# Substitutions in a minibinder for a YokE-like PH domain protein

The target is a YokE-like PH domain-containing protein from Micrococcaceae.

Target sequence: MARTPLRPDIAVARMNARFSLGSGRELGRLEDLLTGDETVEAMVQGRSQGCFGLLVLTDARLLFVCDGIIWKVNDDVALARISLVQWQTVFGFGALTVHVAGTALQFTGLTGPGGTAILRGLRESLAEKDQLERQVREGLIALAAHFKPDPLPDSVPADLAGAGHEFAANV

Starting binder sequence: GPREILERIAERSYPVIRGMPPEIWLEFILRIAENLRREGEISEEQYRRVREEVEEFYYEYFLQ

Here is the predicted structure of the unmutated complex.
């Protein structure tokens, strides 16, 4: 029996990321950093804050794990708190910028399919969150209707609707 | 009524924030309510009542 098998989701994510060297310490620590319900969806080797490590996407958060000279345990951000992601290529390496509460986190030196897999997963998470936000808006409007104010203004449609209402017609 | 609406919201939104502290759910819902107020979709009075209902639901459902 193998003595130290990786969790299946971590092993698959590493295989799909196609990195052959490095990050053994980070891979070993990753299991300890995850909750029991959390699933690793993608990973890529990269750099943040001057430290070379692993950028990991799970079904709940984005993690950066680095085990360098000055040990940086982790940086994590819940997917629910991410408002925007940006991708660019710099001299053949991917760079990912993630916006959280008015700040930006940057991950550079991303190579191979793991970086774009993370980008795709983040974009899918944002799209899912946008759809959910529309549904929550409808529910909150319905809730608010139980607290009847004075009559609503008759001019519901704006004359210029540039940044106006995005109608989520479904309840 | 209002409780059923909140239960549906919680059931639909919980999978997106699974594995995170329940305060993340509250923050997410209240931010959306604040945006509705800021955009003029609900009045200031409606916003205050909605906030109270959401916070009472959060207390009863997630903290007790």
């Amino acid at each position: 029996m193998a003595r130290t098998p990786l969790r299946p989701d971590i092993a698959v994510a590493r295989m799909n990321a196609r990195f052959s060297l490095g990050s053994g310490r980070e891979l070993g620590r990753l299991e300890d950093l995850l909750t029991g319900d959390e699933t690793v969806e993608a990973m890529v080797q990269g750099r943040s804050q001057g430290c070379f490590g692993l950028l990991v996407l799970t079904d709940a958060r984005l993690l950066f794990v680095c085990d360098g000279i000055i040990w940086k345990v982790n940086d994590d951000v819940a997917l629910a708190r991410i408002s925007l992601v940006q991708w660019q290529t710099v001299f053949g390496f991917g760079a990912l910028t993630v916006h959280v509460a008015g700040t930006a986190l940057q991950f550079t030196g991303l190579t191979g399919p793991g970086g774009t897999a993370i980008l795709r997963g983040l974009r899918e998470s944002l799209a899912e969150k946008d759809q959910l936000e529309r549904q929550v808006r409808e529910g909150l409007i319905a809730l608010a209707a139980h607290f009847k104010p004075d009559p609503l203004p008759d001019s519901v449609p704006a004359d210029l609707a540039g940044a106006g209402h995005e109608f989520a017609a479904n309840v | 009524g209002p409780r059923e609406i909140l239960e549906r919201i919680a059931e639909r939104s919980y999978p997106v924030i699974r594995g995170m502290p329940p305060e993340i759910w509250l923050e997410f819902i209240l931010r959306i309510a604040e945006n509705l107020r800021r955009e003029g979709e609900i009045s200031e009075e409606q916003y205050r009542r909605v906030r109270e209902e959401v916070e009472e639901f959060y207390y009863e459902y997630f903290l007790q």

Every structure and effect described here is computed rather than measured.

## Ile32→Glu/Arg49→Leu/Glu53→His

The predicted outcome for Ile32→Glu/Arg49→Leu/Glu53→His is a large loss of affinity, with no reliable pose. In the parent sequence, Ile32 of binder helix 2 packs against the target's Glu133, Val136, Arg137 and Leu140, while Arg49 and Glu53 of helix 3 meet its Phe147. Burying a carboxylate beside valine and leucine is plausibly costly, although any of the substitutions could contribute.

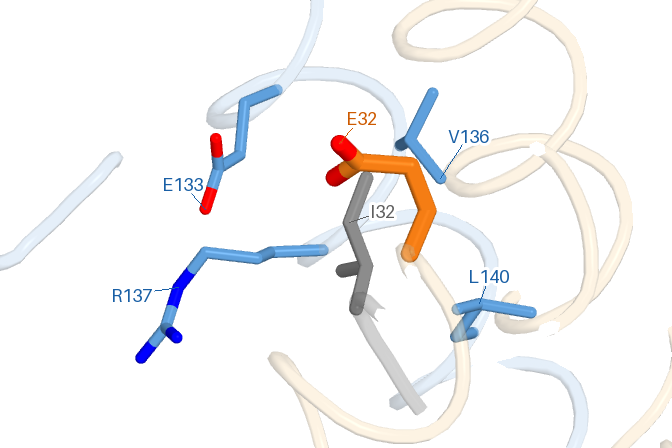
Ile32→Glu overlaid near target Glu133, Val136, Arg137 and Leu140, with the old side chain gray, the new one orange and the target blue. Only one of the repeated predictions is pictured each time, with dashes for its possible hydrogen bonds; the text goes by what most predictions agree on, which may be fewer bonds.

## Pro2→Glu

The binder bearing Pro2→Glu is predicted to fall far short of the parent sequence and cannot be placed with confidence. Pro2, at the start of helix 1, rests against the target's Leu143 and His146. A flexible, charged side chain is probably a poor replacement for its compact nonpolar ring.

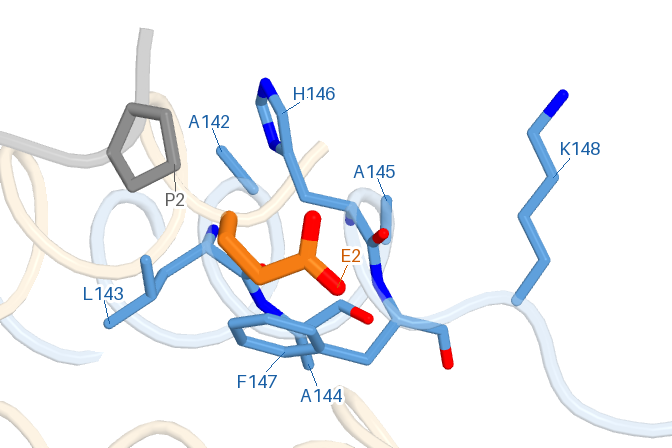
Pro2→Glu overlaid beside target Leu143, His146 and Phe147.

## Ile9→Leu/Gln46→Glu/Gln64→Ala

According to the prediction, the Ile9→Leu/Gln46→Glu/Gln64→Ala mutant binds much worse than the parent sequence, and its pose is uncertain. Ile9 in helix 1 fits against the target's Val136, Gly139 and Leu140, where leucine's different branching may matter. Gln46 in helix 3 hydrogen-bonds to the backbone of target Ala144, and glutamate lacks its amide donor. The terminal Gln64 has no lasting contact. Their separate effects are unresolved.

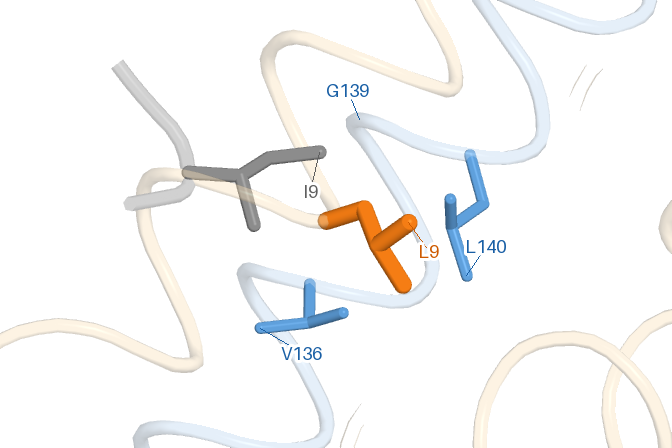
Ile9→Leu overlaid against target Val136, Gly139 and Leu140.

## Pro2→Glu/Met20→Gln/Asn35→Gln

Here Pro2→Glu/Met20→Gln/Asn35→Gln sharply lowers predicted binding, leaving no dependable pose. Met20, in the binder's first loop, originally lies against the target's Arg61 and Ala78, and Asn35 in helix 2 only grazes its Glu133. Pro2→Glu is damaging enough alone, so little can be learned about the glutamines.

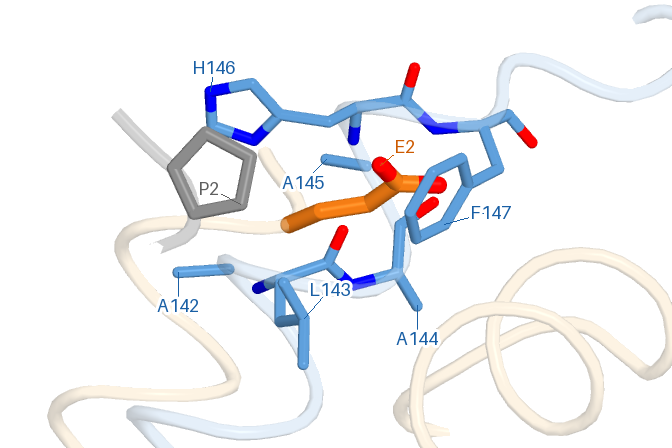
Pro2→Glu overlaid near target Ala142, Leu143 and His146.

## Glu41→Pro

If Glu41→Pro is made, binding is expected to be essentially unchanged. Glu41, in the binder's second loop, skims the target's Arg137 and Ile141. Proline settles against Ile141, and binder Phe28 gains contact with target Glu133. The added packing brings no evident benefit, and the parent sequence is retained.

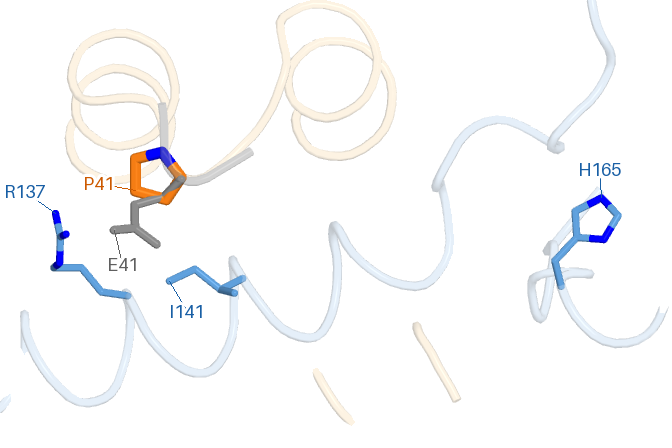
Glu41→Pro with target Arg137, Ile141 and His165.

## Pro2→Asp

For Pro2→Asp, the prediction is a steep drop in affinity and no trustworthy pose. The shorter acid fares as glutamate does beside the target's Leu143 and His146. Either the negative charge or the loss of proline's rigid ring could be responsible.

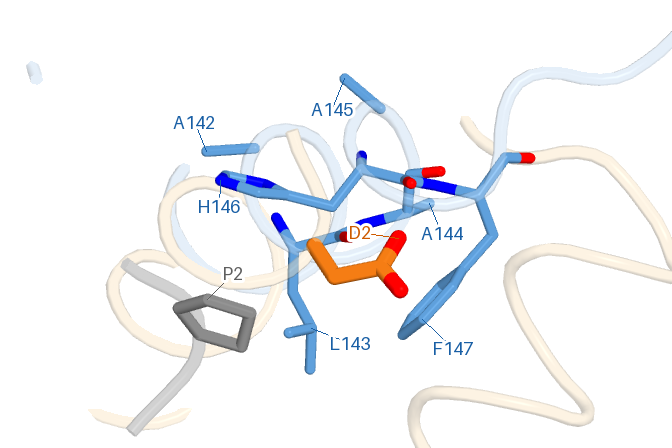
Pro2→Asp overlaid beside target Leu143, His146 and Phe147.

## Ile24→Val/Leu36→Phe/Arg49→Lys

The binder carrying Ile24→Val/Leu36→Phe/Arg49→Lys greatly underperforms the parent sequence in the prediction and has no settled pose. In helix 2, Ile24 normally meets the target's Arg81, and Leu36 nestles against its Arg137, Leu140 and Ile141. Arg49 lies on target Phe147. Each substitution preserves chemical class, suggesting that shape matters at one or more of these positions.

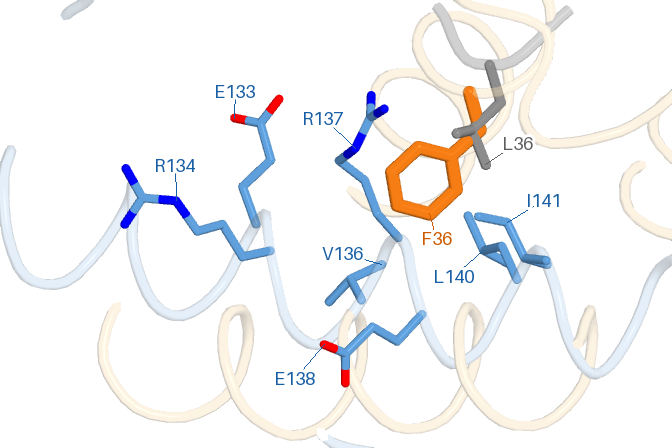
Leu36→Phe overlaid near target Arg137, Leu140 and Ile141.

## Leu36→Met

The Leu36→Met mutant is computed to bind far more weakly than the parent sequence, again without a reliable pose. Methionine is hydrophobic but unbranched and more flexible. Together with the phenylalanine mutant, this suggests that the surface formed by target Arg137, Leu140 and Ile141 suits leucine's particular shape.

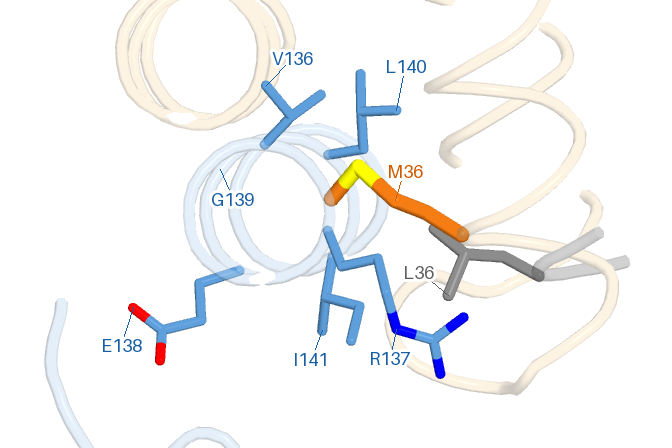
Leu36→Met overlaid against target Arg137, Leu140 and Ile141.

## Val16→Asp

Val16→Asp keeps predicted binding about steady. Valine, in the first loop, packs against the target's Leu132, whereas aspartate only brushes Leu132 and Glu128. That hydrophobic contact appears dispensable in this background. Without a gain, the substitution is not carried forward.

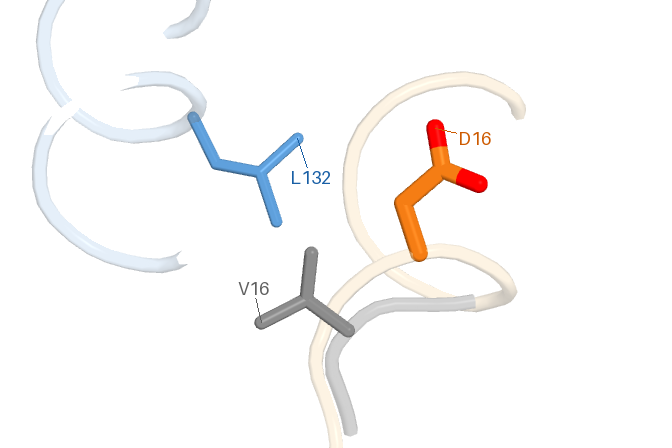
Val16→Asp beside target Leu132, with the parent binder overlaid.

## Ile5→Leu

With Ile5→Leu, binding would probably be little affected. Ile5 in helix 1 covers the target's Gly139, Ala142 and Leu143, and leucine keeps the alanine and leucine contacts. Either isomer seems to supply enough nonpolar surface, and the parent sequence stays.

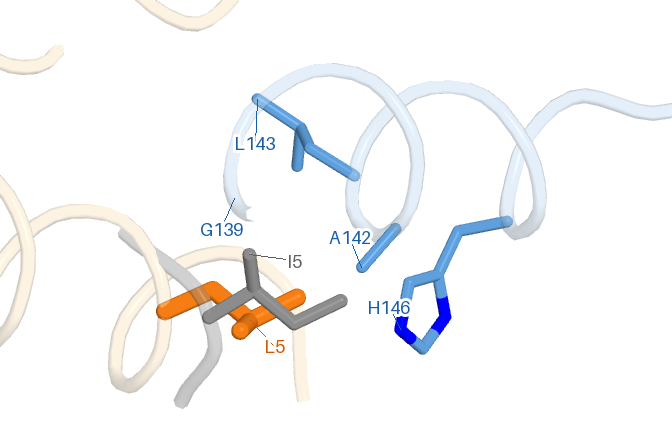
Ile5→Leu with target Gly139, Ala142, Leu143 and His146.

## Pro21→Asn

The predicted outcome for Pro21→Asn is a gain of affinity. Neither residue makes sustained contact with the target from this position in the first loop. Elsewhere, binder Ile17 gains packing against target Lys129 and Leu132, and binder Phe28 against target Glu133, while binder Met20 leaves target Ala78. Removing proline's backbone constraint may let the loop and its neighbors settle differently. This mutant becomes the parent sequence.

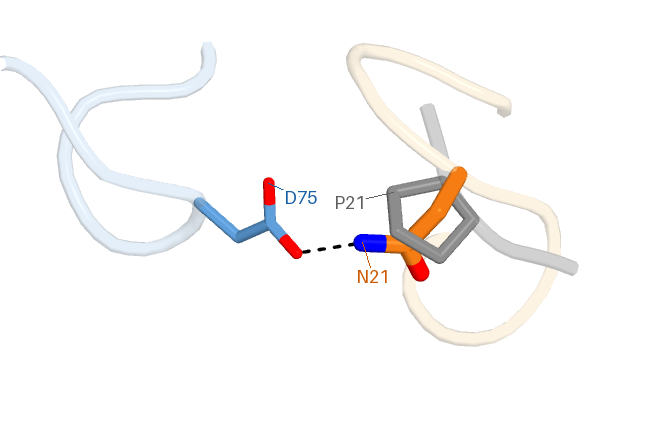
Pro21→Asn with target Asp75.

## Val16→Ser/Glu27→Gln/Ile32→Tyr

The binder bearing Val16→Ser/Glu27→Gln/Ile32→Tyr falls far below the parent sequence in predicted affinity. Ser16 gives up valine's contacts with target Glu128 and Leu132, and neutral Gln27 in helix 2 loses the salt bridge to target Arg81. Tyr32 still meets target Glu133 and Val136 but no longer Arg137 or Leu140. Binder Phe28 also loses packing, as does Met20. The damage may be shared among these changes.

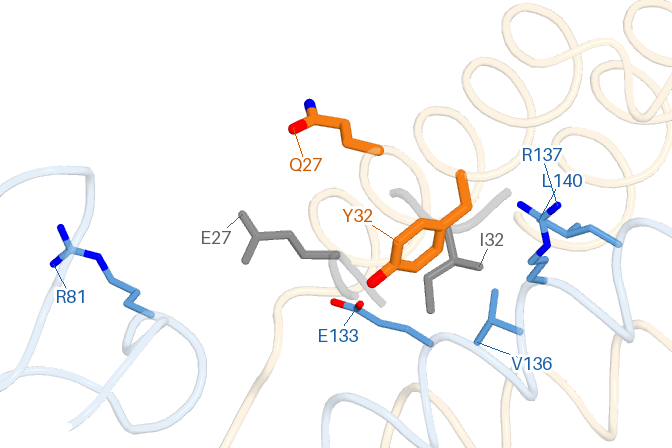
Ile32→Tyr and Glu27→Gln with target Arg81, Glu133, Val136, Arg137 and Leu140.

## Arg18→His/Met20→His/Glu41→Met

According to the prediction, Arg18→His/Met20→His/Glu41→Met binds much like the parent sequence, which is retained. His18 forfeits arginine's salt bridge to target Asp37. Met20 lies against the target's Thr35, Glu38 and Arg61, whereas His20 meets Asp37, Glu38 and Asp59 and hydrogen-bonds to the last. Met41 remains as peripheral as glutamate. The polar contacts lost and gained on this acidic patch may offset each other.

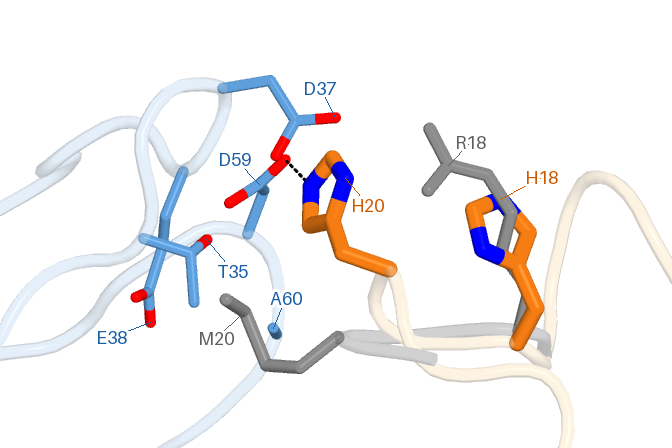
Met20→His and Arg18→His near target Asp37, Glu38 and Asp59, with the parent binder overlaid.

## Val16→Leu

Here Val16→Leu lowers modelled binding. Leucine keeps valine's contact with target Leu132 but loses Glu128, and binder Arg31 comes close to the like-charged target Lys129. Repulsion might contribute, but since aspartate is tolerated at position 16 in the starting binder, the contacts offer no simple explanation.

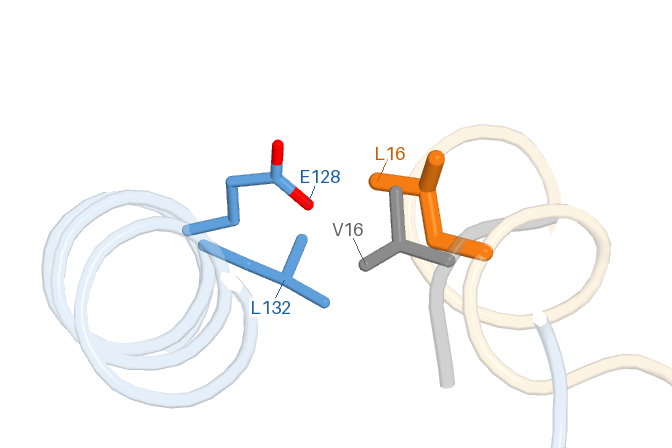
Val16→Leu with target Glu128 and Leu132.

## Arg12→Thr/Val16→Phe/Met20→Gly

If Arg12→Thr/Val16→Phe/Met20→Gly is introduced, binding is expected to stay about level. Position 12 in helix 1 remains marginal. Phe16 extends valine's footprint to the target's Ala80 and Lys129, but Gly20 surrenders methionine's contacts, and binder Ile17 leaves target Lys129 and Leu132. Packing seems merely redistributed, and the mutant is not kept. Binder Arg31 again approaches target Lys129, so that proximity need not bring a net loss.

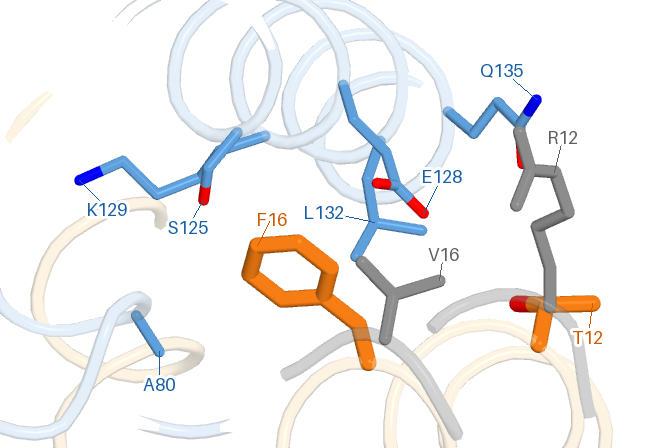
Val16→Phe and Arg12→Thr with target Ala80, Glu128, Lys129, Leu132 and Gln135.

## Phe28→Asn

For Phe28→Asn, a loss of affinity is predicted. The aromatic ring in helix 2 packs against the target's Leu132 and Glu133, while the small, polar asparagine only grazes its Ala80. Binder Ser13 and Met20 also lose contacts. A new salt bridge from binder Arg31 to target Glu133, and packing of binder Arg18 on target Asp59, apparently cannot replace the hydrophobic cover.

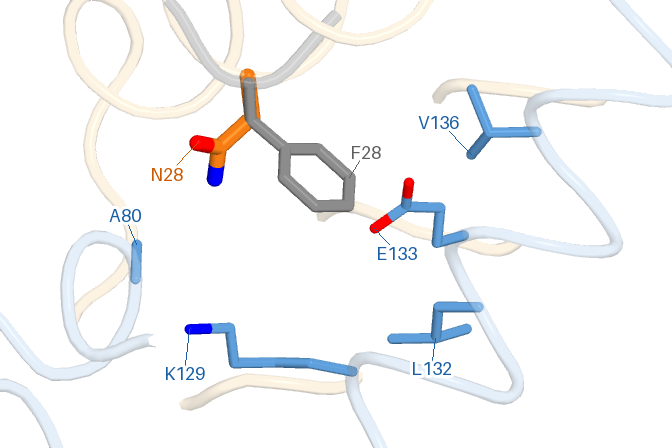
Phe28→Asn with target Ala80, Lys129, Leu132, Glu133 and Val136.

## Gly19→Pro/Ile42→Tyr/Gln46→Ser

The binder carrying Gly19→Pro/Ile42→Tyr/Gln46→Ser is predicted to outperform the parent sequence. Gly19 hardly reaches the target's Ala60, but proline packs against both Ala60 and Ala78 and may stiffen the first loop. Neighboring binder Arg18 gains a salt bridge to target Glu41 and a hydrogen bond to the backbone of target Asp59, although binder Val16 and Ile17 shed some packing.

In the second loop, Tyr42 keeps isoleucine's contact with target Ala144, adds packing against Leu140 and hydrogen-bonds to that residue's backbone. Ser46 relinquishes glutamine's hydrogen bond to target Ala144 and only skims Lys148. No single substitution can be credited, and all three pass into the new parent sequence.

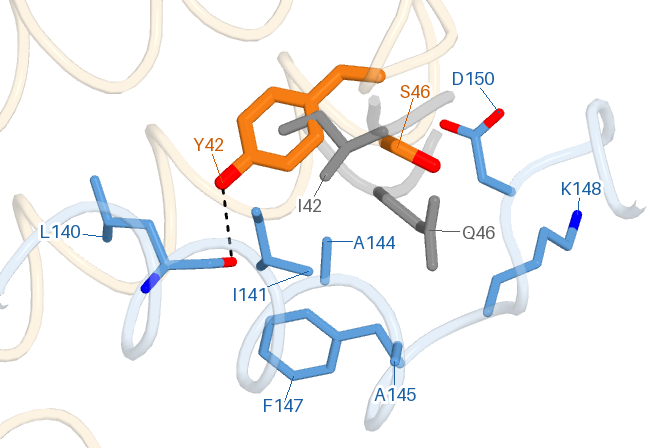
Ile42→Tyr and Gln46→Ser with target Leu140, Ala144, Phe147 and Lys148.

## Ile5→Val/Glu27→Trp/Val54→Pro

The Ile5→Val/Glu27→Trp/Val54→Pro mutant is computed to bind much worse than the parent sequence, with no credible pose. Valine offers less surface to the target's Gly139, Ala142 and Leu143, and tryptophan cannot form Glu27's salt bridge with its Arg81. Val54 scarcely meets the target, but proline could disrupt helix 3. Any of these might account for the result.

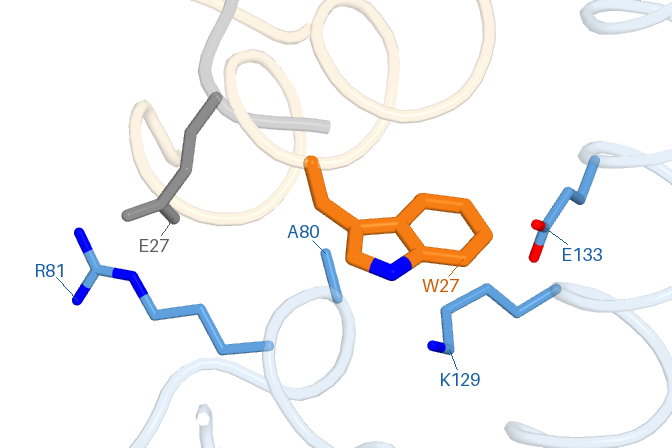
Glu27→Trp overlaid near target Ala80, Arg81, Lys129 and Glu133.

## Pro19→Trp

Pro19→Trp strongly lowers predicted binding. Despite its size, tryptophan only brushes the target's Ala60 and loses Ala78. Binder Arg18 abandons its salt bridge to target Glu41, its hydrogen bond to Asp59 and its packing against Leu79, pairing with Asp37 instead. A small residue at position 19 probably helps the loop seat this arginine.

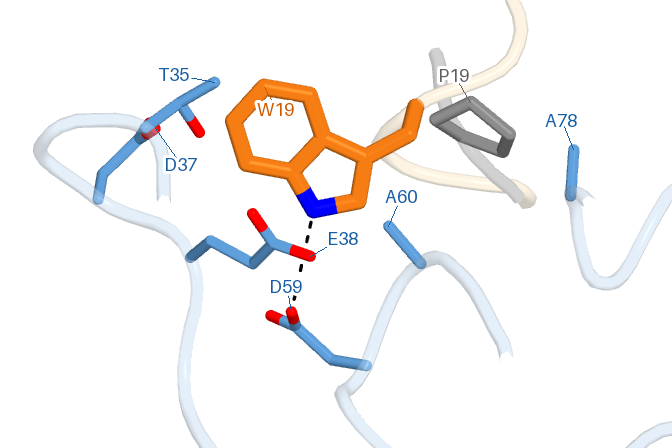
Pro19→Trp with target Asp37, Asp59, Ala60 and Ala78.

## What the target asks of a binder

The best design carries Gly19→Pro/Pro21→Asn/Ile42→Tyr/Gln46→Ser. It has a confidently modelled interface and is predicted to bind far better than the starting binder.

Final binder sequence: GPREILERIAERSYPVIRPMNPEIWLEFILRIAENLRREGEYSEESYRRVREEVEEFYYEYFLQ

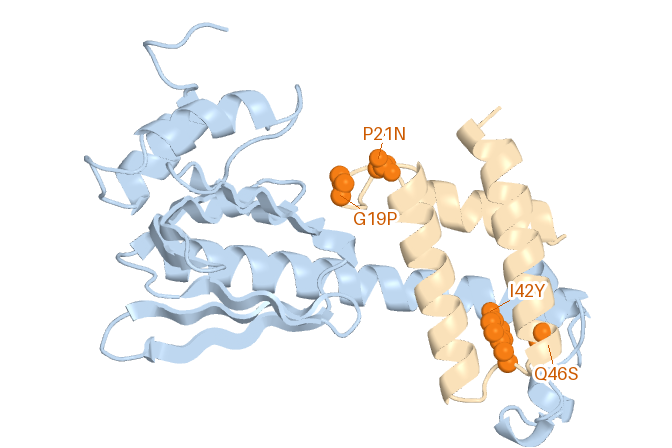
The final complex, with the target pale blue, the binder pale orange and the substituted side chains as orange spheres.

The predictions favor closely fitted nonpolar side chains along the target helix running through Leu132, Val136, Leu140 and Leu143. On the binder, single substitutions support proline at position 2, a large hydrophobic residue such as phenylalanine at 28 and leucine at 36, while position 5 accepts isoleucine or leucine. Ile9 and Ile32 are central to this surface, and Arg49 and Glu53 cover target Phe147, though these change only in combinations.

Around that core, the favored design pairs binder Arg18 with target Glu41 and Glu128, binder Glu27 with target Arg81, and binder Glu39 with target Arg137. Asparagine is preferred to proline at binder position 21, and Pro19, Tyr42 and Ser46 are favored as a set.

The predictions argue against acids at binder position 2, leucine at 16, tryptophan at 19, asparagine at 28 and methionine at 36. Throughout, they reward fit more consistently than added bulk or hydrophobicity.